Scientist: The target is the cysteine-rich CPCC domain-containing protein of Escherichia fergusonii: MENNSSMSGIACNACGYLVFASKEDAFFEICPVCHWQNDGKTGDQYSSCNHATPNEYKKTEIFQKQIAQIVIKSKK
The starting binder is a nanobody, numbered sequentially along its chain: QVQLVESGGGSVQAGGSLRLSCAASGQISSIDAMGWFRQAPGKEREGVAALRLSDGSTYYADSVKGRFTVSLDNAKNTVYLQMNSLKPEDTALYYCAAMEVRYLGGPPLYRKDYWGQGTQVTVSA

A model of the two together, with the target as the first chain:
């Protein structure tokens, strides 16, 4: 179902933000918010590219810092 | 800057094999990853396989896992896609893409700025 735009917003598998415009753009792409390389892994699936699972990555200090910085910048 | 030339496309019967090549030339030292994408008639272009050059890490779309293999020949600056057990639904125009990591005062991002012209793969039942 369309939300008044193209079928927009493909989520990063780590942070969940809708950062990609299409499946093509998301394929193997680095998330501009949390820097996770999107290689199709979700949840507790290990990603060799990122040396972690998405769930492990979300617990890191660097992940939390990146999310906090983007929220601060987007309020402008 | 970077030029990509695909070759190896063609027509095969279902169950057959093809090997696609993508030769890269130009300022290739900046390329961090290369990948294969495909577009079937009436569909959006989709990612098929990718390889990160620094460590050889690979990723495959679920629809091709176990059948397709991406590999790199560093000496020739060429990425290959070995396609086995081909199915009619694999029929598409296959593109090679090269990805640079860019740092522009923010987080690093891949940019998919370089694409080949595409090579046609047709799989008949």
């Amino acid at each position: 179902m369309e939300n008044n735009s193209s079928m927009s917003g493909i989520a990063c598998n780590a942070c969940g933000y809708l950062v990609f415009a299409s499946k093509e753009d998301a394929f193997f792409e680095i998330c501009p918010v949390c820097h996770w390389q999107n290689d199709g892994k979700t949840g507790d699936q290990y990603s060799s590219c990122n040396h972690a699972t998405p769930n492990e990555y979300k617990k890191t200090e660097i992940f939390q810092k990146q999310i906090a910085q983007i929220v601060i910048k987007s309020k402008k | 800057q970077v030029q990509l030339v695909e070759s190896g496309g063609g027509s095969v019967q279902a169950g057959g094999s093809l090997r696609l090549s993508c030769a890269a030339s130009g300022q290739i030292s900046s390329i961090d990853a290369m990948g294969w994408f495909r577009q079937a008639p009436g569909k959006e272009r989709e990612g098929v396989a990718a390889l990160r050059l620094s460590d050889g890490s690979t990723y495959y779309a679920d629809s091709v896992k176990g059948r397709f293999t991406v590999s790199l020949d560093n000496a020739k600056n060429t990425v290959y896609l070995q396609m086995n057990s081909l199915k009619p639904e694999d029929t598409a125009l296959y593109y090679c893409a090269a990805m640079e990591v860019r740092y522009l005062g923010g987080p690093p991002l891949y940019r998919k700025d370089y694409w080949g012209q595409g090579t046609q793969v047709t799989v008949s039942a």
How does it sit?

Colleague: Binder residues A33, A50, R52, Y59 and Y110 gather around target F28. Framework residues F37, R45 and W115 meet the target's E24, while CDR3 runs along its E29, I30, P32 and H35. All structures and outcomes here are model predictions, untested by experiment.

Scientist: Suppose Y110->V were introduced into CDR3. What would happen to binding?

Colleague: It is predicted to weaken. The tyrosine lies against target F28, E29, I30 and Q37, hydrogen bonding to Q37 and, through its backbone, to E29. Valine lacks both the reach and the hydroxyl, and this candidate finds no reliable pose.

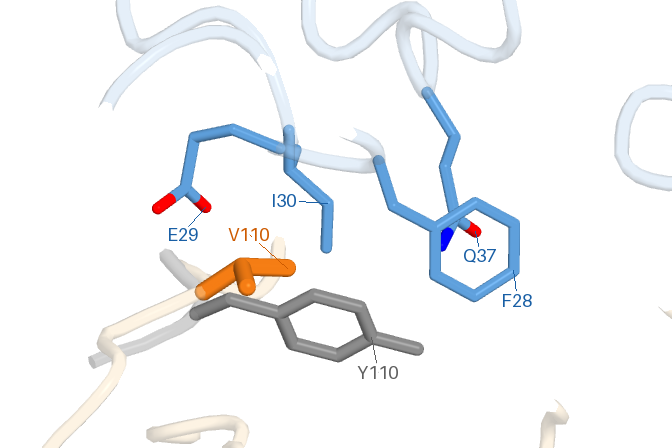
Y110->V beside target F28, E29, I30 and Q37, with the old side chain gray, the new orange and the target blue. The close-ups each come from a single predicted structure, whose polar contacts are dashed; only those that persist from model to model count as bonds in the text.

Scientist: Might the A50->Q candidate bind more poorly?

Colleague: Yes, poorer binding is expected. This CDR2 alanine sits against target F28. Glutamine leaves the placement uncertain, perhaps because the space is too tight for a long polar side chain.

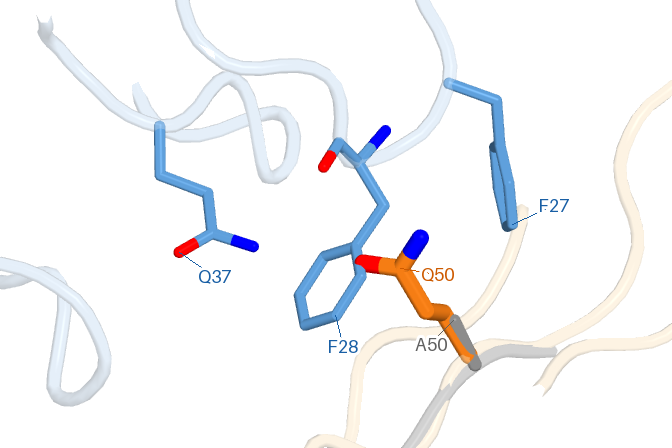
A50->Q near target F27, F28 and Q37.

Scientist: Is binding gained or reduced with Y59->K?

Colleague: Reduced, in the prediction. The CDR2 tyrosine covers target F27, F28, D39 and G40. Lysine could in principle pair with D39, but no dependable complex emerges, suggesting that the broad ring matters more than charge.

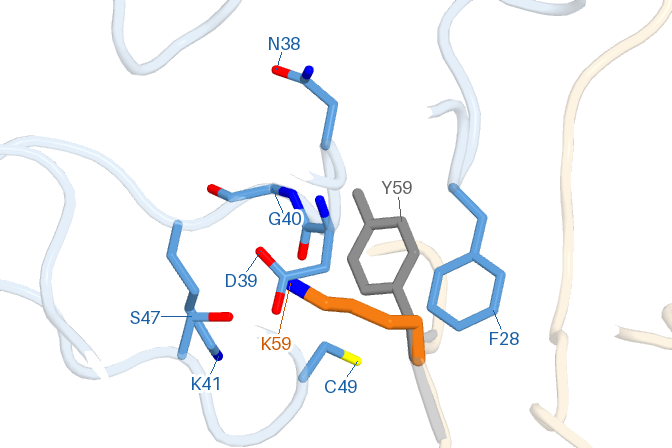
Y59->K near target F28, D39, G40 and K41.

Scientist: Should P107->N/Y110->G be avoided?

Colleague: Yes, predicted binding drops. These CDR3 substitutions remove the proline resting on target P32 and H35 as well as the tyrosine ring, and the docking becomes doubtful. Both may also loosen the loop, so their effects can't be separated.

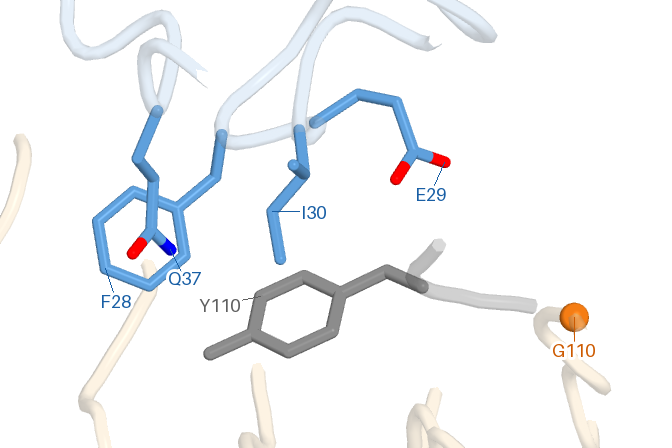
Y110->G beside target F28, E29, I30 and Q37.

Scientist: Would R52->I/P107->G be a step backward?

Colleague: Yes, modelled binding worsens, with no convincing pose. In CDR2, R52 lies on target F28 and C49 and hydrogen bonds to Q37 and the C49 backbone. Isoleucine's side chain can't make those bonds, though losing the proline may contribute too.

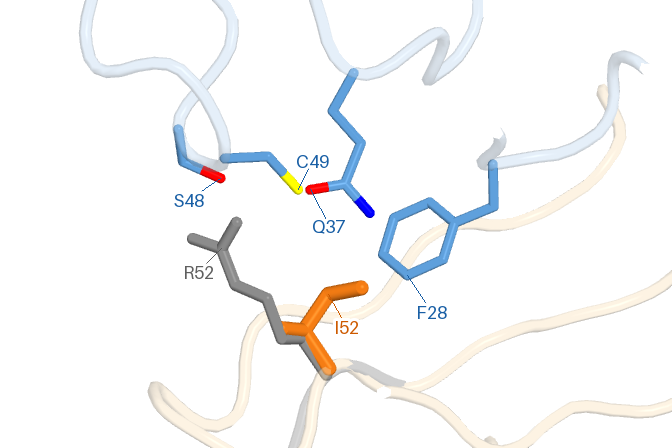
R52->I near target F28, Q37 and C49.

Scientist: Suppose we introduce Y103->R in CDR3. What happens?

Colleague: Binding would likely improve, and this becomes the working design. Neither side chain touches the target consistently, so the effect seems indirect. The pose shifts: neighboring R102 gains a salt bridge to target E29 and packs against I30, while binder A50 reaches target F27. Binder P107 leaves target P32, and Y110 gives up I30 and its backbone bond to E29.

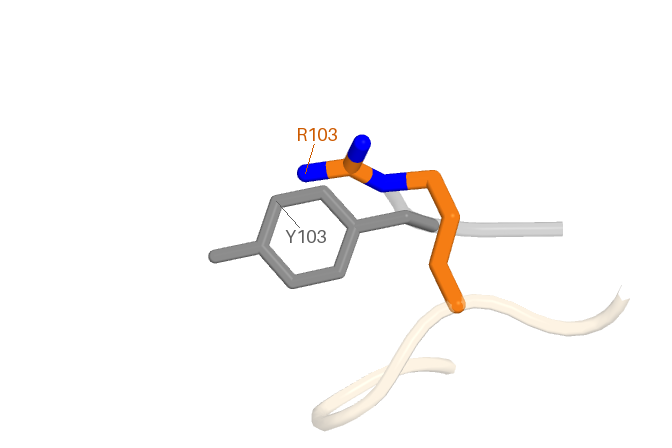
Y103->R, with no target residue close enough to show.

Scientist: Might adding L109->F make it bind more poorly?

Colleague: Yes, that is the prediction. In the working design, this CDR3 leucine rests on target V19 and F20. Phenylalanine is also hydrophobic, yet finds no lasting contact here. The binder moves, and R102 loses target E29 and I30.

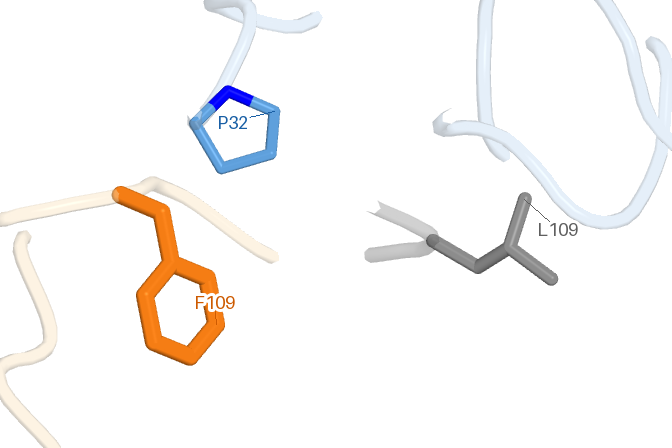
L109->F near target P32.

Scientist: Is binding gained or reduced with Y110->W?

Colleague: Greatly reduced, by the model's account. Y110 now lies against target E29 and P32, and tryptophan yields no trustworthy pose. Being aromatic is apparently not enough, and the larger ring may fit badly.

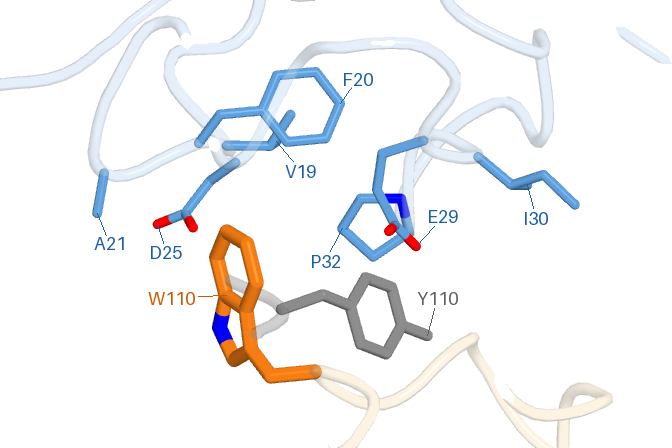
Y110->W near target E29, I30 and P32.

Scientist: Should P108->M/L109->F be avoided?

Colleague: On this working design, yes; expected binding falls. Binder P108 only grazes target V19, F20 and P32, and methionine brushes the stretch around P32 just as lightly. F109 trades leucine's packing on V19 and F20 for faint contact with target E29 and I30. The pose shifts, again breaking R102's salt bridge.

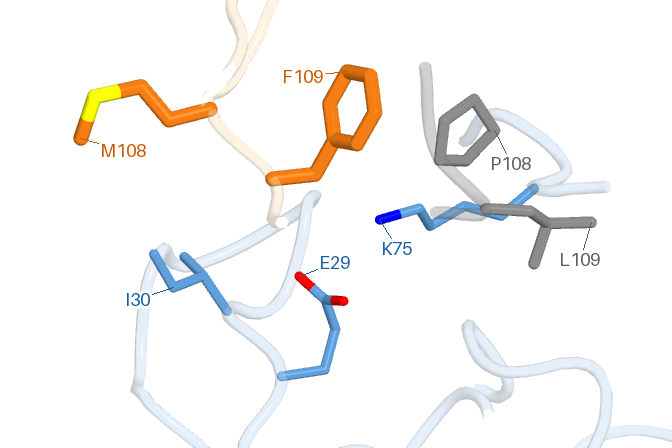
P108->M/L109->F with target E29, I30 and K75.

Scientist: Would M99->L/R102->L be a step backward?

Colleague: Yes, a large one in predicted binding, and the placement becomes unreliable. Both CDR3 residues contact target E29, M99 by packing and R102 by charge. Leucine cannot form a salt bridge, a plausible cause, but neither substitution appears alone.

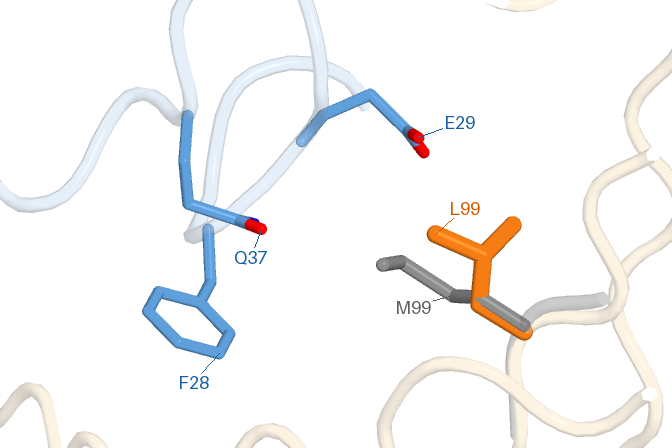
M99->L near target F28, E29 and Q37.

Scientist: Suppose R102->Q/L104->Y were introduced. What then?

Colleague: Binding would probably weaken. Binder R102 holds target E29 and I30, and L104 leans on target H35, whereas neither replacement keeps a regular contact. Glutamine is polar but lacks the charge that complements glutamate. The pose changes, and either substitution could be responsible.

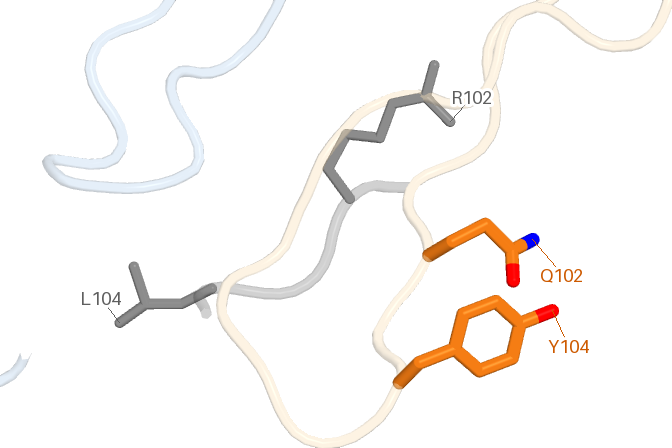
R102->Q/L104->Y, with no target residue near enough to draw.

Scientist: Might L104->N alone bind more poorly?

Colleague: Yes, weaker binding is expected. Asparagine loses the contact with target H35, and as the binder shifts, R102 comes off E29 and I30 despite being unchanged. Leucine's nonpolar packing may help hold this part of CDR3 in place.

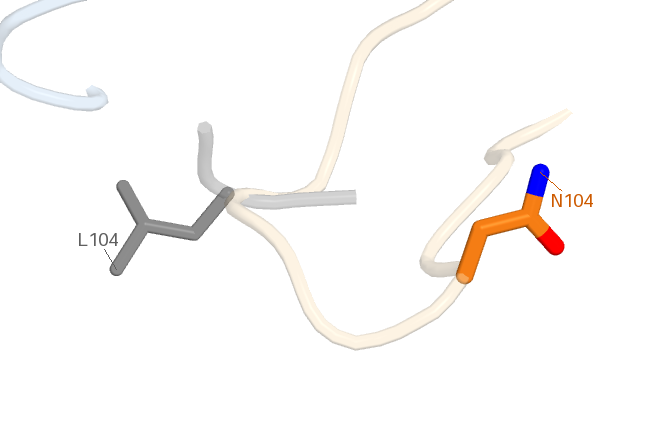
L104->N, with no target residue in drawing range.

Scientist: Is binding gained or reduced with R52->Q?

Colleague: Sharply reduced in the prediction, with no credible docking. Glutamine can donate hydrogen bonds, but it is shorter and uncharged. It probably can't lie along target F28 while reaching both Q37 and the C49 backbone, as arginine does.

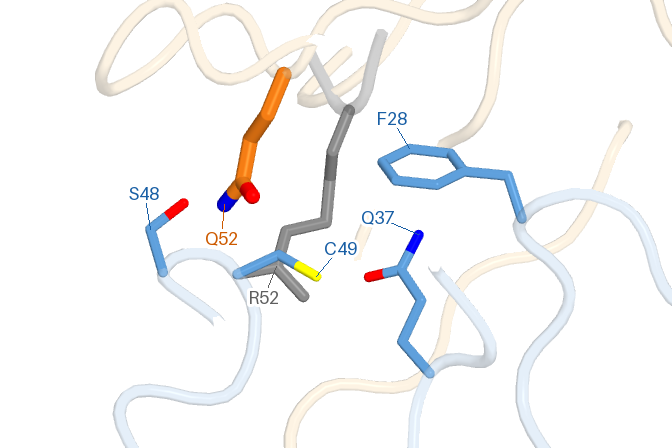
R52->Q near target F28, Q37 and C49.

Scientist: Should R52->A/R111->I be avoided?

Colleague: Yes, computed binding drops steeply and the pose is uncertain. Alanine removes R52's hydrogen bonds and most of its packing surface, while R111 in CDR3 only skims target D25. The previous candidate makes position 52 the likelier cause, without clearing position 111.

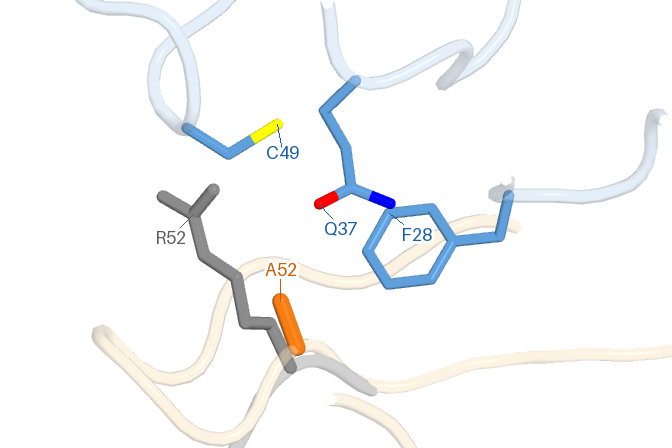
R52->A near target F28, Q37 and C49.

Scientist: Would P108->M alone be a step backward?

Colleague: No, it is a predicted step forward, and it joins Y103->R in the working design. Methionine lightly touches target V19, P32 and V33, much as proline grazed V19, F20 and P32. Binder R45 also loses its packing on target E24, so the contacts don't explain the gain.

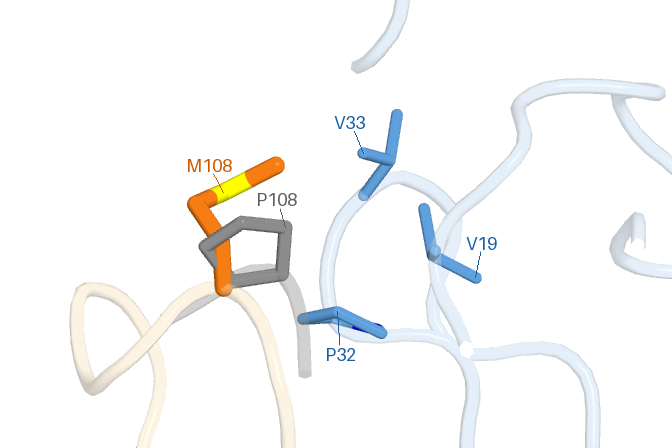
P108->M beside target V19, P32 and V33.

Scientist: Suppose Y110->R were introduced. What would binding do?

Colleague: It would probably weaken a great deal. Arginine still lies against target E29 but forms no salt bridge and loses P32. A new hydrogen bond from binder K112 to the target's E24 backbone doesn't compensate. Tyrosine's particular shape seems to matter.

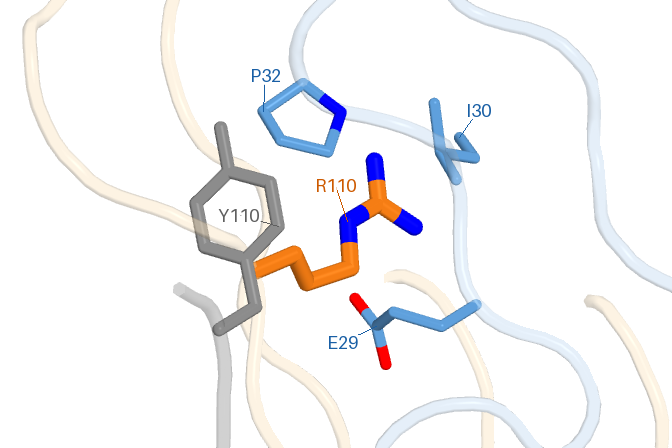
Y110->R near target E29, I30 and P32.

Scientist: Might the A33->Q/L109->F candidate bind more poorly?

Colleague: No, it should bind better, and both substitutions are kept. In CDR1, glutamine preserves alanine's packing on target F28 and adds a hydrogen bond to its backbone. F109 now stays on target V19 and F20 and extends to A21. The earlier P108->M/L109->F candidate differs only in lacking Q33, so glutamine makes the difference in this setting, perhaps by steadying the pose. Whether F109 itself beats leucine here is unresolved.

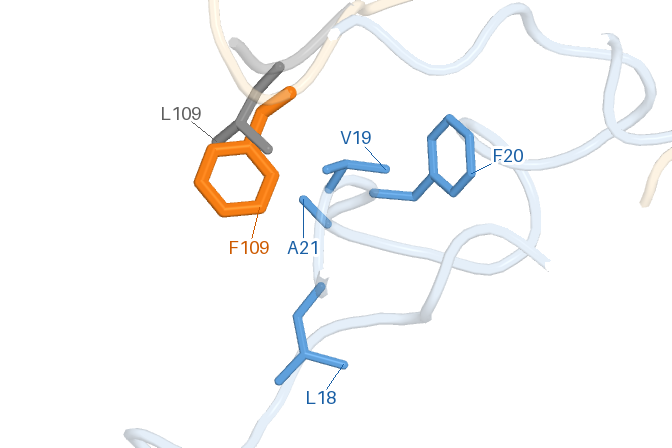
L109->F beside target L18, V19, F20 and A21.

Scientist: Which design is best overall?

Colleague: The one carrying A33->Q/Y103->R/P108->M/L109->F, which has a confidently modelled interface and is predicted to bind far better than the start: QVQLVESGGGSVQAGGSLRLSCAASGQISSIDQMGWFRQAPGKEREGVAALRLSDGSTYYADSVKGRFTVSLDNAKNTVYLQMNSLKPEDTALYYCAAMEVRRLGGPMFYRKDYWGQGTQVTVSA

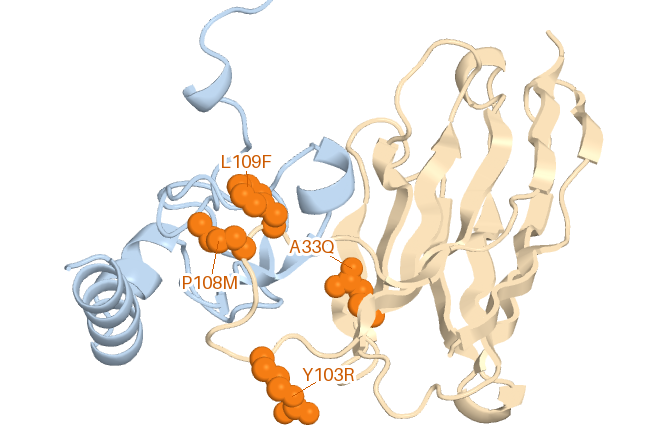
The final complex, with the target pale blue, the binder pale orange and substituted side chains as orange spheres.

Scientist: So what does this target want from a binder?

Colleague: The predictions favor enclosing target F27 and F28 with a small residue at binder position 50 and tyrosine at 59, plus glutamine at 33 to bond to the F28 backbone. They favor arginine at 52 for target Q37 and C49, and tyrosine at 110 against E29 and P32. The target's acidic E24, D25 and E29 pair with binder R45, R111, R102 and K112, while binder L104 and a hydrophobic residue at 109 cover H35 and the V19 patch. R103 and M108 are favored without a clear direct contact to explain why.

The predictions disfavor replacing R52 or Y110, even with similar residues, and putting glutamine at 50, lysine at 59 or asparagine at 104. They also warn against F109 without Q33, and against changes that pull R102 away from target E29.